Researcher: An aspartate on a loop, beside a nonpolar stretch of helix surface, marks this site on ATP synthase subunit delta from Gammaproteobacteria.

The target sequence is: MAELTTVARPYAKAAFQYAQEQGALNEWSAMLAFTSAAVSEPIVASIVENPAKTAQQQADVLVQLCSDAMDSTRRNFIALVAKNKRLSALPAIAELYESYKAELEKTVDVEVTSAFELDPQHSESLSSALQRRLGRGINLSTVVDPSLIGGVIIRAGDMVIDGSVKGKLAKLAEKLNS

The starting minibinder is: SIMEKIEQAKIKLRSGNYTEKEARDIAHMLYLEKFLKEGGTEKEAEQLLKIRMKYSRPYDKWEKENQ

In silico complex, binder last:
């Protein structure tokens, strides 16, 4: 059990990296979920553990059972796992992959540009408000830019909120809906 | 029988009239023919077909439920 998790980690990291680079996190989730379930079926487990079968034969059974969830990259990943005799670790690989995916989805990087340094109380309030709005955890970084004269610019990925505010109650033109 | 289903898949393939999902189903049946030629039994091929059918419908549901 612990040995399967240890050997699974490099494959889970590789799968996660492939999925991120291709923008296919959900597709890889599906493929790993179905192949880990399939490899747990008794007949599939017996094929995967049979030393008389080639790695290609073992990979092919999973690829063909789960072909709706495959593309060339995902098929190649299963073939790689089979070549290294790690197909039985697919449930552990899937579990680790989901943990990496959950950690990514929990946080979003937010840059706050402010005319004045934010004290910790204001930073915490802003982080909480952004968390409620975005439904995700916030990695807040701050940059001081006196040219703003007052207020903040908030950047979260492609979303920009431009609120030039001097003091907590002052409000200026904002691009919240732009 | 499994052999009859393989033959029906070959007929469907030759017709040229199938969706992409049907093409994957046909490919699976051709894979089962190869499995049999490589020493697999018909009972094993039937079990593999049942497993594929077990997971085919849930893939669409899973895809919808993943954000």
């Amino acid at each position: 059990m612990a040995e399967l998790t240890t050997v699974a980690r490099p494959y889970a990291k590789a799968a996660f990296q492939y999925a991120q680079e291709q923008g296919a996190l959900n597709e890889w989730s599906a493929m790993l979920a179905f192949t880990s379930a399939a490899v747990s079926e008794p007949i599939v487990a017996s094929i995967v553990e049979n030393p008389a079968k080639t790695a290609q034969q073992q990979a092919d059974v999973l690829v063909q059972l789960c072909s709706d969830a495959m593309d060339s990259t995902r098929r190649n990943f299963i073939a790689l796992v089979a070549k290294n005799k790690r197909l039985s670790a697919l449930p552990a690989i899937a579990e680790l992959y989901e943990s990496y995916k959950a950690e990514l989805e929990k946080t979003v990087d937010v840059e706050v540009t402010s005319a004045f340094e934010l004290d910790p109380q204001h930073s915490e309030s802003l982080s909480s408000a952004l968390q409620r709005r975005l439904g995700r955890g916030i990695n807040l970084s701050t940059v001081v830019d006196p040219s703003l004269i007052g207020g903040v610019i908030i950047r979260a990925g492609d979303m920009v909120i431009d609120g030039s505010v001097k003091g907590k109650l002052a409000k200026l033109a904002e691009k919240l809906n732009s | 029988s499994i052999m009859e289903k393989i033959e029906q898949a070959k007929i469907k393939l030759r017709s040229g009239n199938y969706t992409e999902k049907e093409a994957r189903d046909i490919a699976h049946m051709l894979y089962l023919e190869k499995f049999l030629k490589e020493g697999g039994t018909e009972k094993e091929a039937e079990q593999l077909l049942k497993i594929r059918m077990k997971y085919s419908r849930p893939y669409d549901k899973w895809e919808k439920e993943n954000q």

How do they meet?

Modeller: Every structure and binding outcome here comes from computation, not experiment. That aspartate is target D68, which forms salt bridges with binder K21, R24 and R52. The binder's second and third helices also cover target F34, I43 and L65 and reach another acidic residue, E41.

Researcher: What does A27V/N66Y do to the binder?

Modeller: It ranks about the same, so the starting design stays. Either residue at binder position 27 only grazes target Q64. Binder N66 brushes target N26, while the tyrosine finds no steady partner.

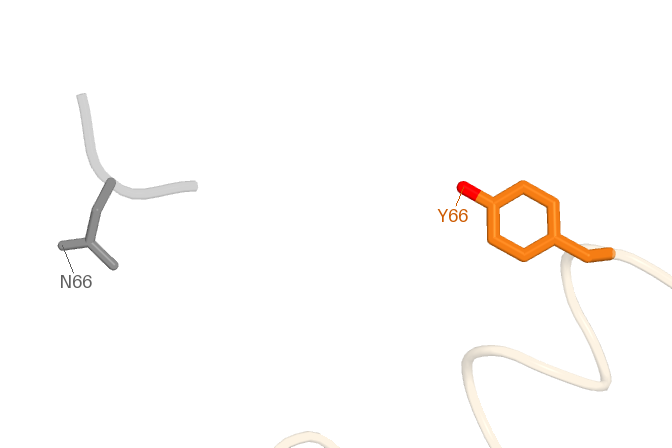
N66Y is shown with the old binder laid onto the new pose, the old side chain gray and the new orange, with no target residue (blue in other close-ups) near enough to draw. The close-ups each come from a single predicted structure, whose polar contacts are dashed; the description keeps to bonds found in a majority of the models.

Researcher: And Y55I, in the third helix?

Modeller: Predicted affinity is higher, and the substitution is kept. The tyrosine lies against target A37 and A38 and hydrogen-bonds to E41, whereas isoleucine meets F34 and L65. Nonpolar contact with this patch seems to be worth more than the hydrogen bond.

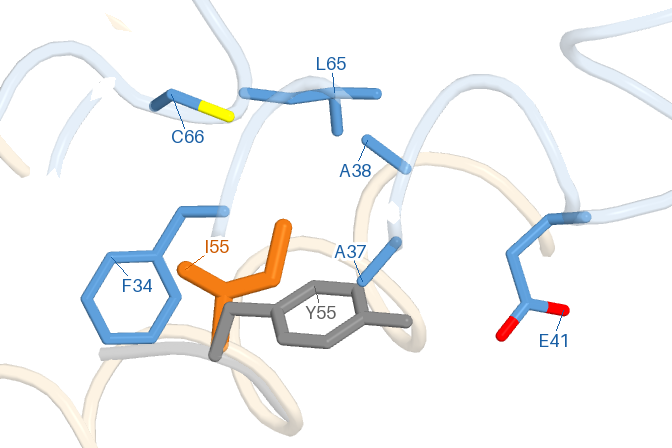
Y55I is shown with target F34, A37, A38, E41, L65 and C66.

Researcher: What about H28F, in the second helix?

Modeller: It ranks higher and joins Y55I in the best design so far. Histidine's hydrogen bond to the target Q64 backbone disappears, and phenylalanine rests against both Q64 and L65. A less polar ring probably suits the leucine better.

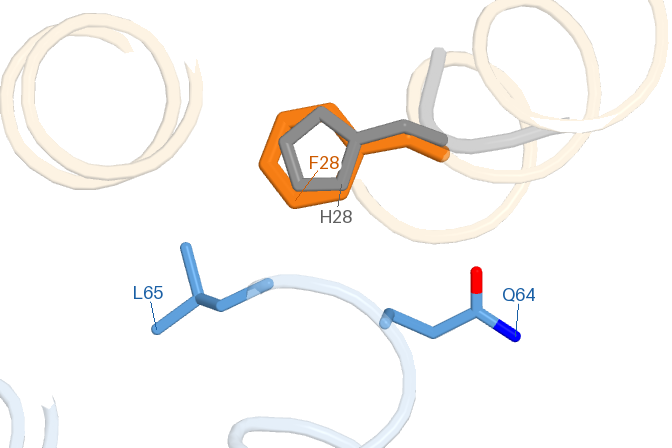
H28F is shown beside target Q64 and L65.

Researcher: How does R52E fare?

Modeller: Predicted affinity is far lower, so R52 stays. The arginine hydrogen-bonds to target S67 and the Q64 backbone and pairs with D68, while glutamate merely grazes L65. Binder K21 also loses its bridge to target D68, and binder E38 its bond to target Q57. The likely cause is an acid near D68 that cannot donate arginine's hydrogen bonds.

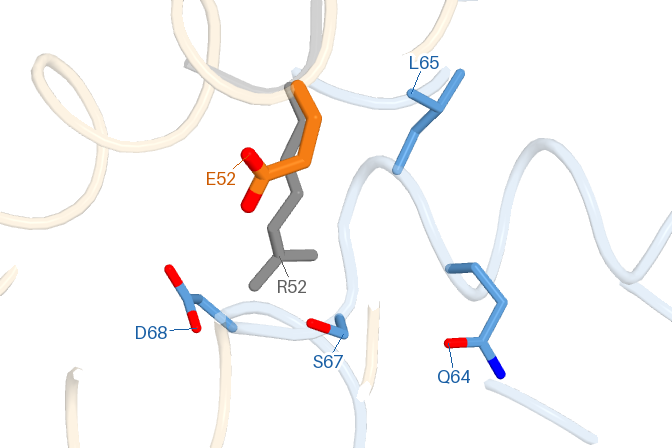
R52E is shown with target Q64, L65, S67 and D68.

Researcher: What comes of K54R/P58A?

Modeller: The pair ranks higher, and both are carried forward. Binder position 54 still bridges to target E41, and 58 still touches target F34. Nearby, binder R52, I55 and S56 gain contacts with target L65, C66 and D68, respectively. Removing a proline may let the helix settle, but neither substitution can be credited alone.

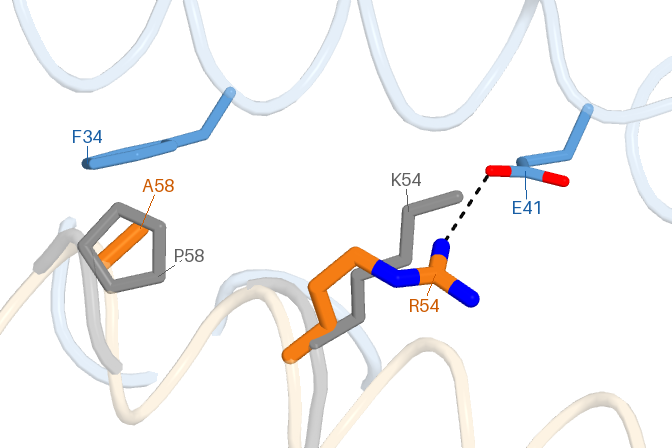
K54R/P58A is shown with target F34 and E41.

Researcher: Does I55V change anything?

Modeller: The ranking is about level, and I55 stays. Valine, a carbon smaller, keeps target F34 and C66 but loses L65, apparently at little cost.

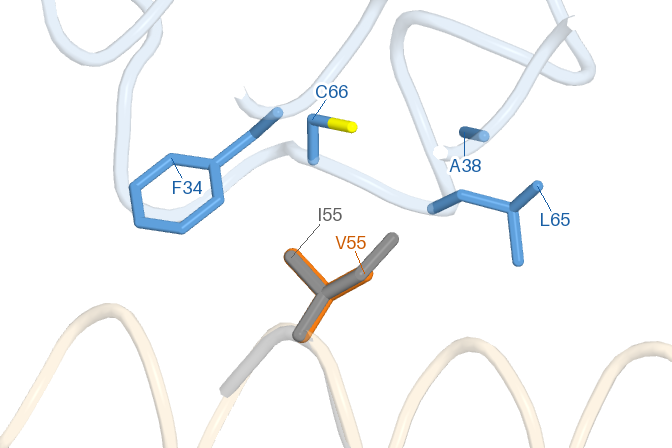
I55V is shown with target F34, A38, L65 and C66.

Researcher: And Y59W?

Modeller: Predicted affinity is similar, so Y59 remains. Tryptophan covers the same target residues, F34, D68 and A69, without tyrosine's hydrogen bond to the D68 backbone. The larger ring brings no evident benefit.

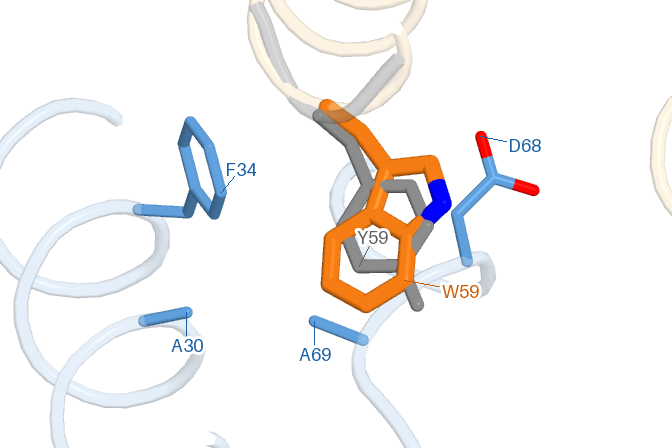
Y59W is shown with target A30, F34, D68 and A69.

Researcher: What happens in the trial of L48H/R52N?

Modeller: It ranks far lower and is dropped. In the best design so far, L48 touches target I43, while R52 lies against target L65 and hydrogen-bonds to S67 and the Q64 backbone. The variant cannot be placed reliably, so its contacts are unknown. A polar replacement for leucine, asparagine's shorter reach, or both could be responsible.

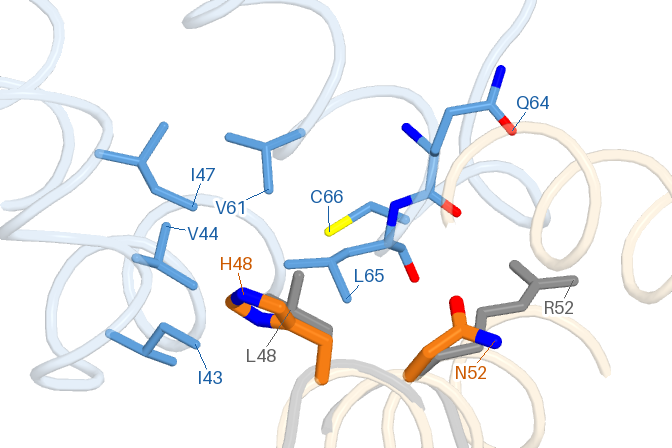
L48H/R52N is laid onto the earlier design's pose, with target residues including I43, I47, Q64 and L65.

Researcher: How about K21R?

Modeller: It ranks much the same, and K21 stays. Arginine preserves the salt bridge to target D68 and adds some packing there, suggesting that either positive side chain serves.

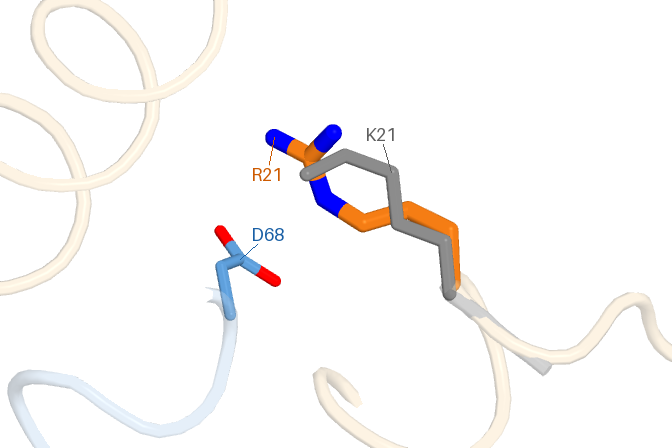
K21R is shown beside target D68.

Researcher: What does E44P/S56N do?

Modeller: Predicted affinity hardly moves, and neither is kept. Proline touches target I43 as the glutamate does. Asparagine loses serine's hydrogen bond to target D68 and only skims it and L65, so that bond may be dispensable.

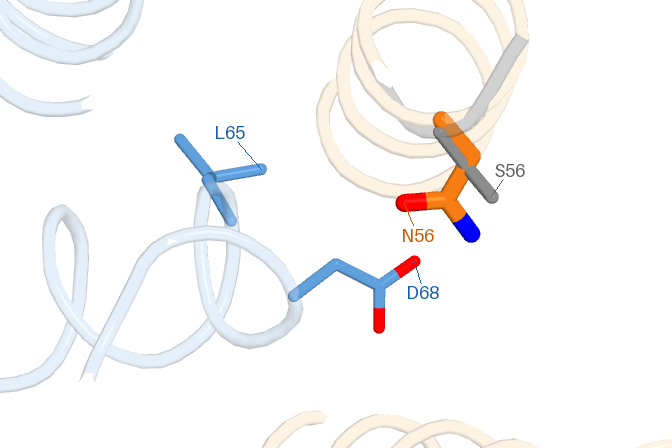
S56N is shown with target L65 and D68.

Researcher: And Q47F?

Modeller: The rank is essentially unchanged, so Q47 stays. Both side chains lean on target I43, and the ring finds no additional partner.

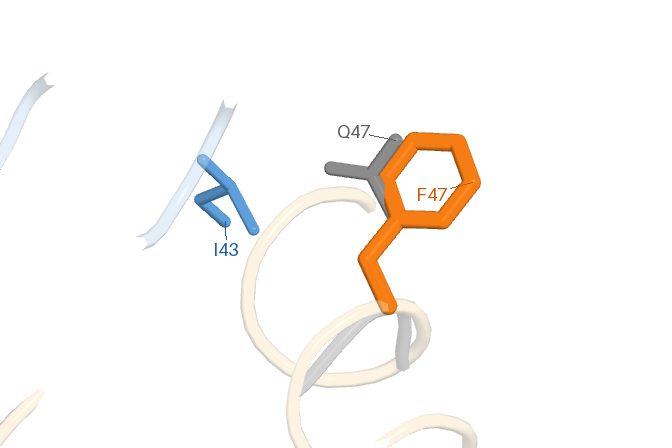
Q47F is shown beside target I43.

Researcher: What about Y59F, which removes the hydroxyl?

Modeller: It ranks alongside the best design so far and is not adopted. The ring still covers target F34, D68 and A69, though the backbone hydrogen bond goes. As with tryptophan, that bond appears to contribute little.

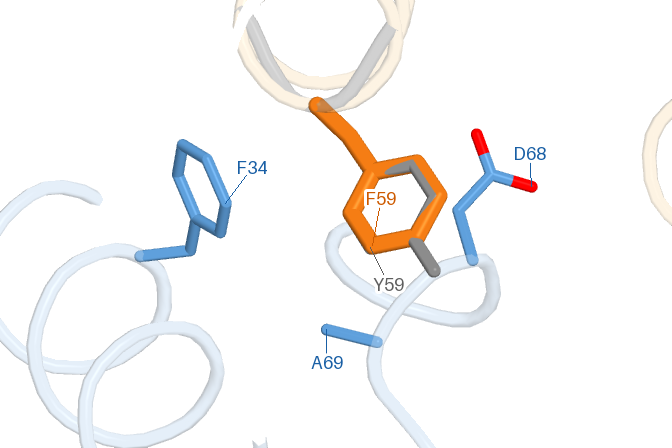
Y59F is shown with target F34, D68 and A69.

Researcher: How does F35W compare?

Modeller: Predicted affinity is about equal, and F35 remains. Tryptophan turns a glancing contact with target I47 into a fuller one. The contacts don't explain why that earns nothing.

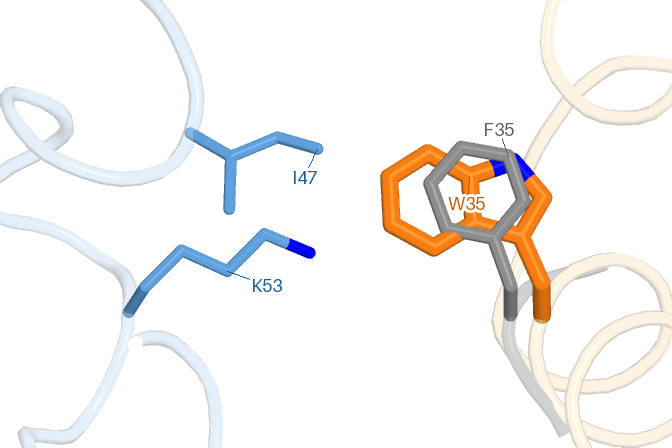
F35W is shown with target I47 and K53.

Researcher: And S56R?

Modeller: It ranks about level, so S56 stays. Arginine replaces a hydrogen bond to target D68 with a salt bridge and packing, but binder K21 and Y59 lose their polar links to that aspartate. The gains and losses may cancel.

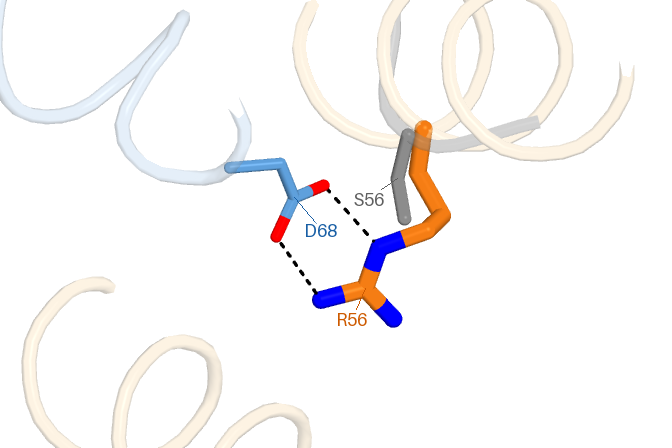
S56R is shown beside target D68.

Researcher: What does I55F give?

Modeller: There is no real change in predicted affinity, and I55 is retained. Phenylalanine keeps target F34 and C66, trading L65 for A37 and A38. Since valine and phenylalanine both match isoleucine, tyrosine's drawback may be its hydroxyl more than its size, though that comparison comes from an earlier design.

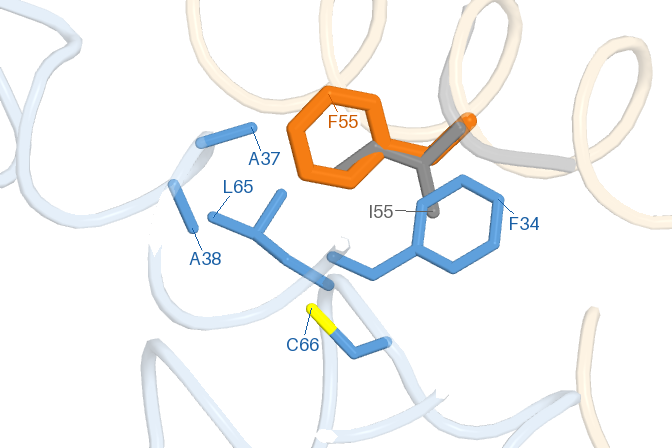
I55F is shown with target F34, A37, A38, L65 and C66.

Researcher: How does R24K turn out?

Modeller: It ranks about the same, and R24 stays. Arginine lies against target S67 and D68 and forms a salt bridge with the latter, while lysine scarcely reaches either. Other binder contacts around D68 may make the loss tolerable.

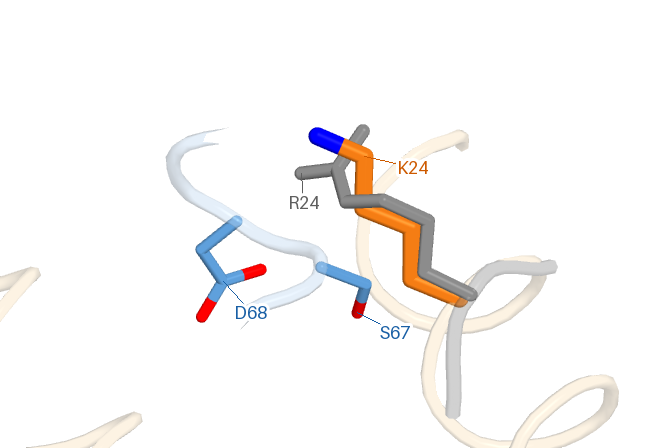
R24K is shown with target S67 and D68.

Researcher: And I51V/M53K?

Modeller: Predicted affinity holds steady, and the pair is set aside. Valine keeps isoleucine's contacts with target E41 and L65. Binder position 53 has no lasting target contact as either methionine or lysine.

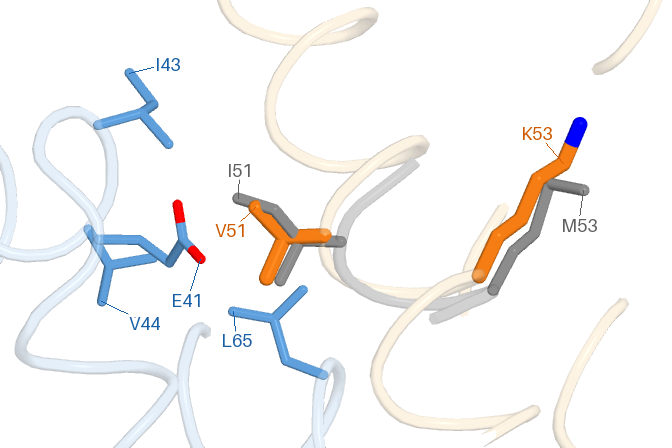
I51V/M53K is shown with target E41, I43, V44 and L65.

Researcher: What about F28R?

Modeller: It ranks lower, so F28 stays. Arginine gives up the ring's contacts with target Q64 and L65 without finding a steady replacement. Binder K21 and R24 also lose contacts with the target's D68 loop, and new packing at target I47 and Q57 does not compensate. As with histidine, a polar side chain seems less suited to this spot.

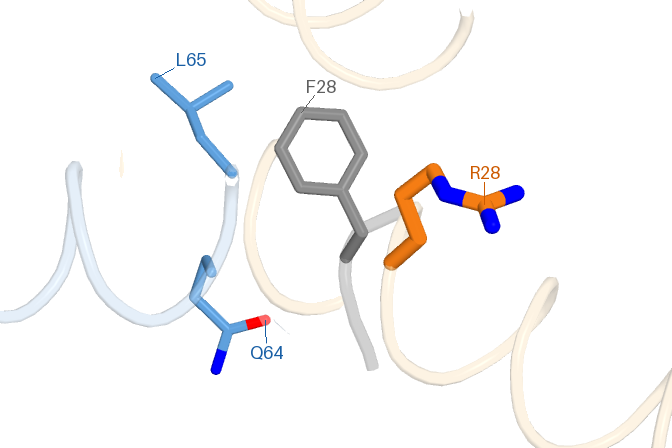
F28R is shown beside target Q64 and L65.

Researcher: Which design is best overall?

Modeller: The one carrying H28F/K54R/Y55I/P58A. It ranks far higher than the start, and its interface is predicted with confidence.

Its sequence is: SIMEKIEQAKIKLRSGNYTEKEARDIAFMLYLEKFLKEGGTEKEAEQLLKIRMRISRAYDKWEKENQ

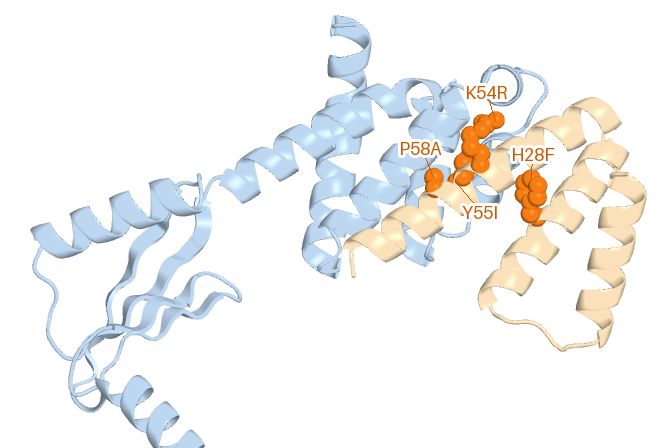
The whole final complex is shown with the target pale blue, the binder pale orange and the side chains that differ from the start as orange spheres.

Researcher: So what does this target want from a binder?

Modeller: The predictions favor nonpolar cover over target F34, L65 and C66, with phenylalanine at binder position 28 and isoleucine, valine or phenylalanine at 55. They favor arginine at binder position 52, donating hydrogen bonds to target S67 and the Q64 backbone. Binder R54 and A58 are favored as a pair, facing target E41 and F34. At binder position 59, tyrosine, phenylalanine and tryptophan serve about equally.

Positive side chains at binder positions 21 and 24 complement target D68, but another at 56 adds no predicted affinity, and neither do bulkier side chains at binder positions 35 and 47. The predictions argue against histidine or arginine at binder position 28, tyrosine at 55 and, most strongly, glutamate at 52 or the combination L48H/R52N.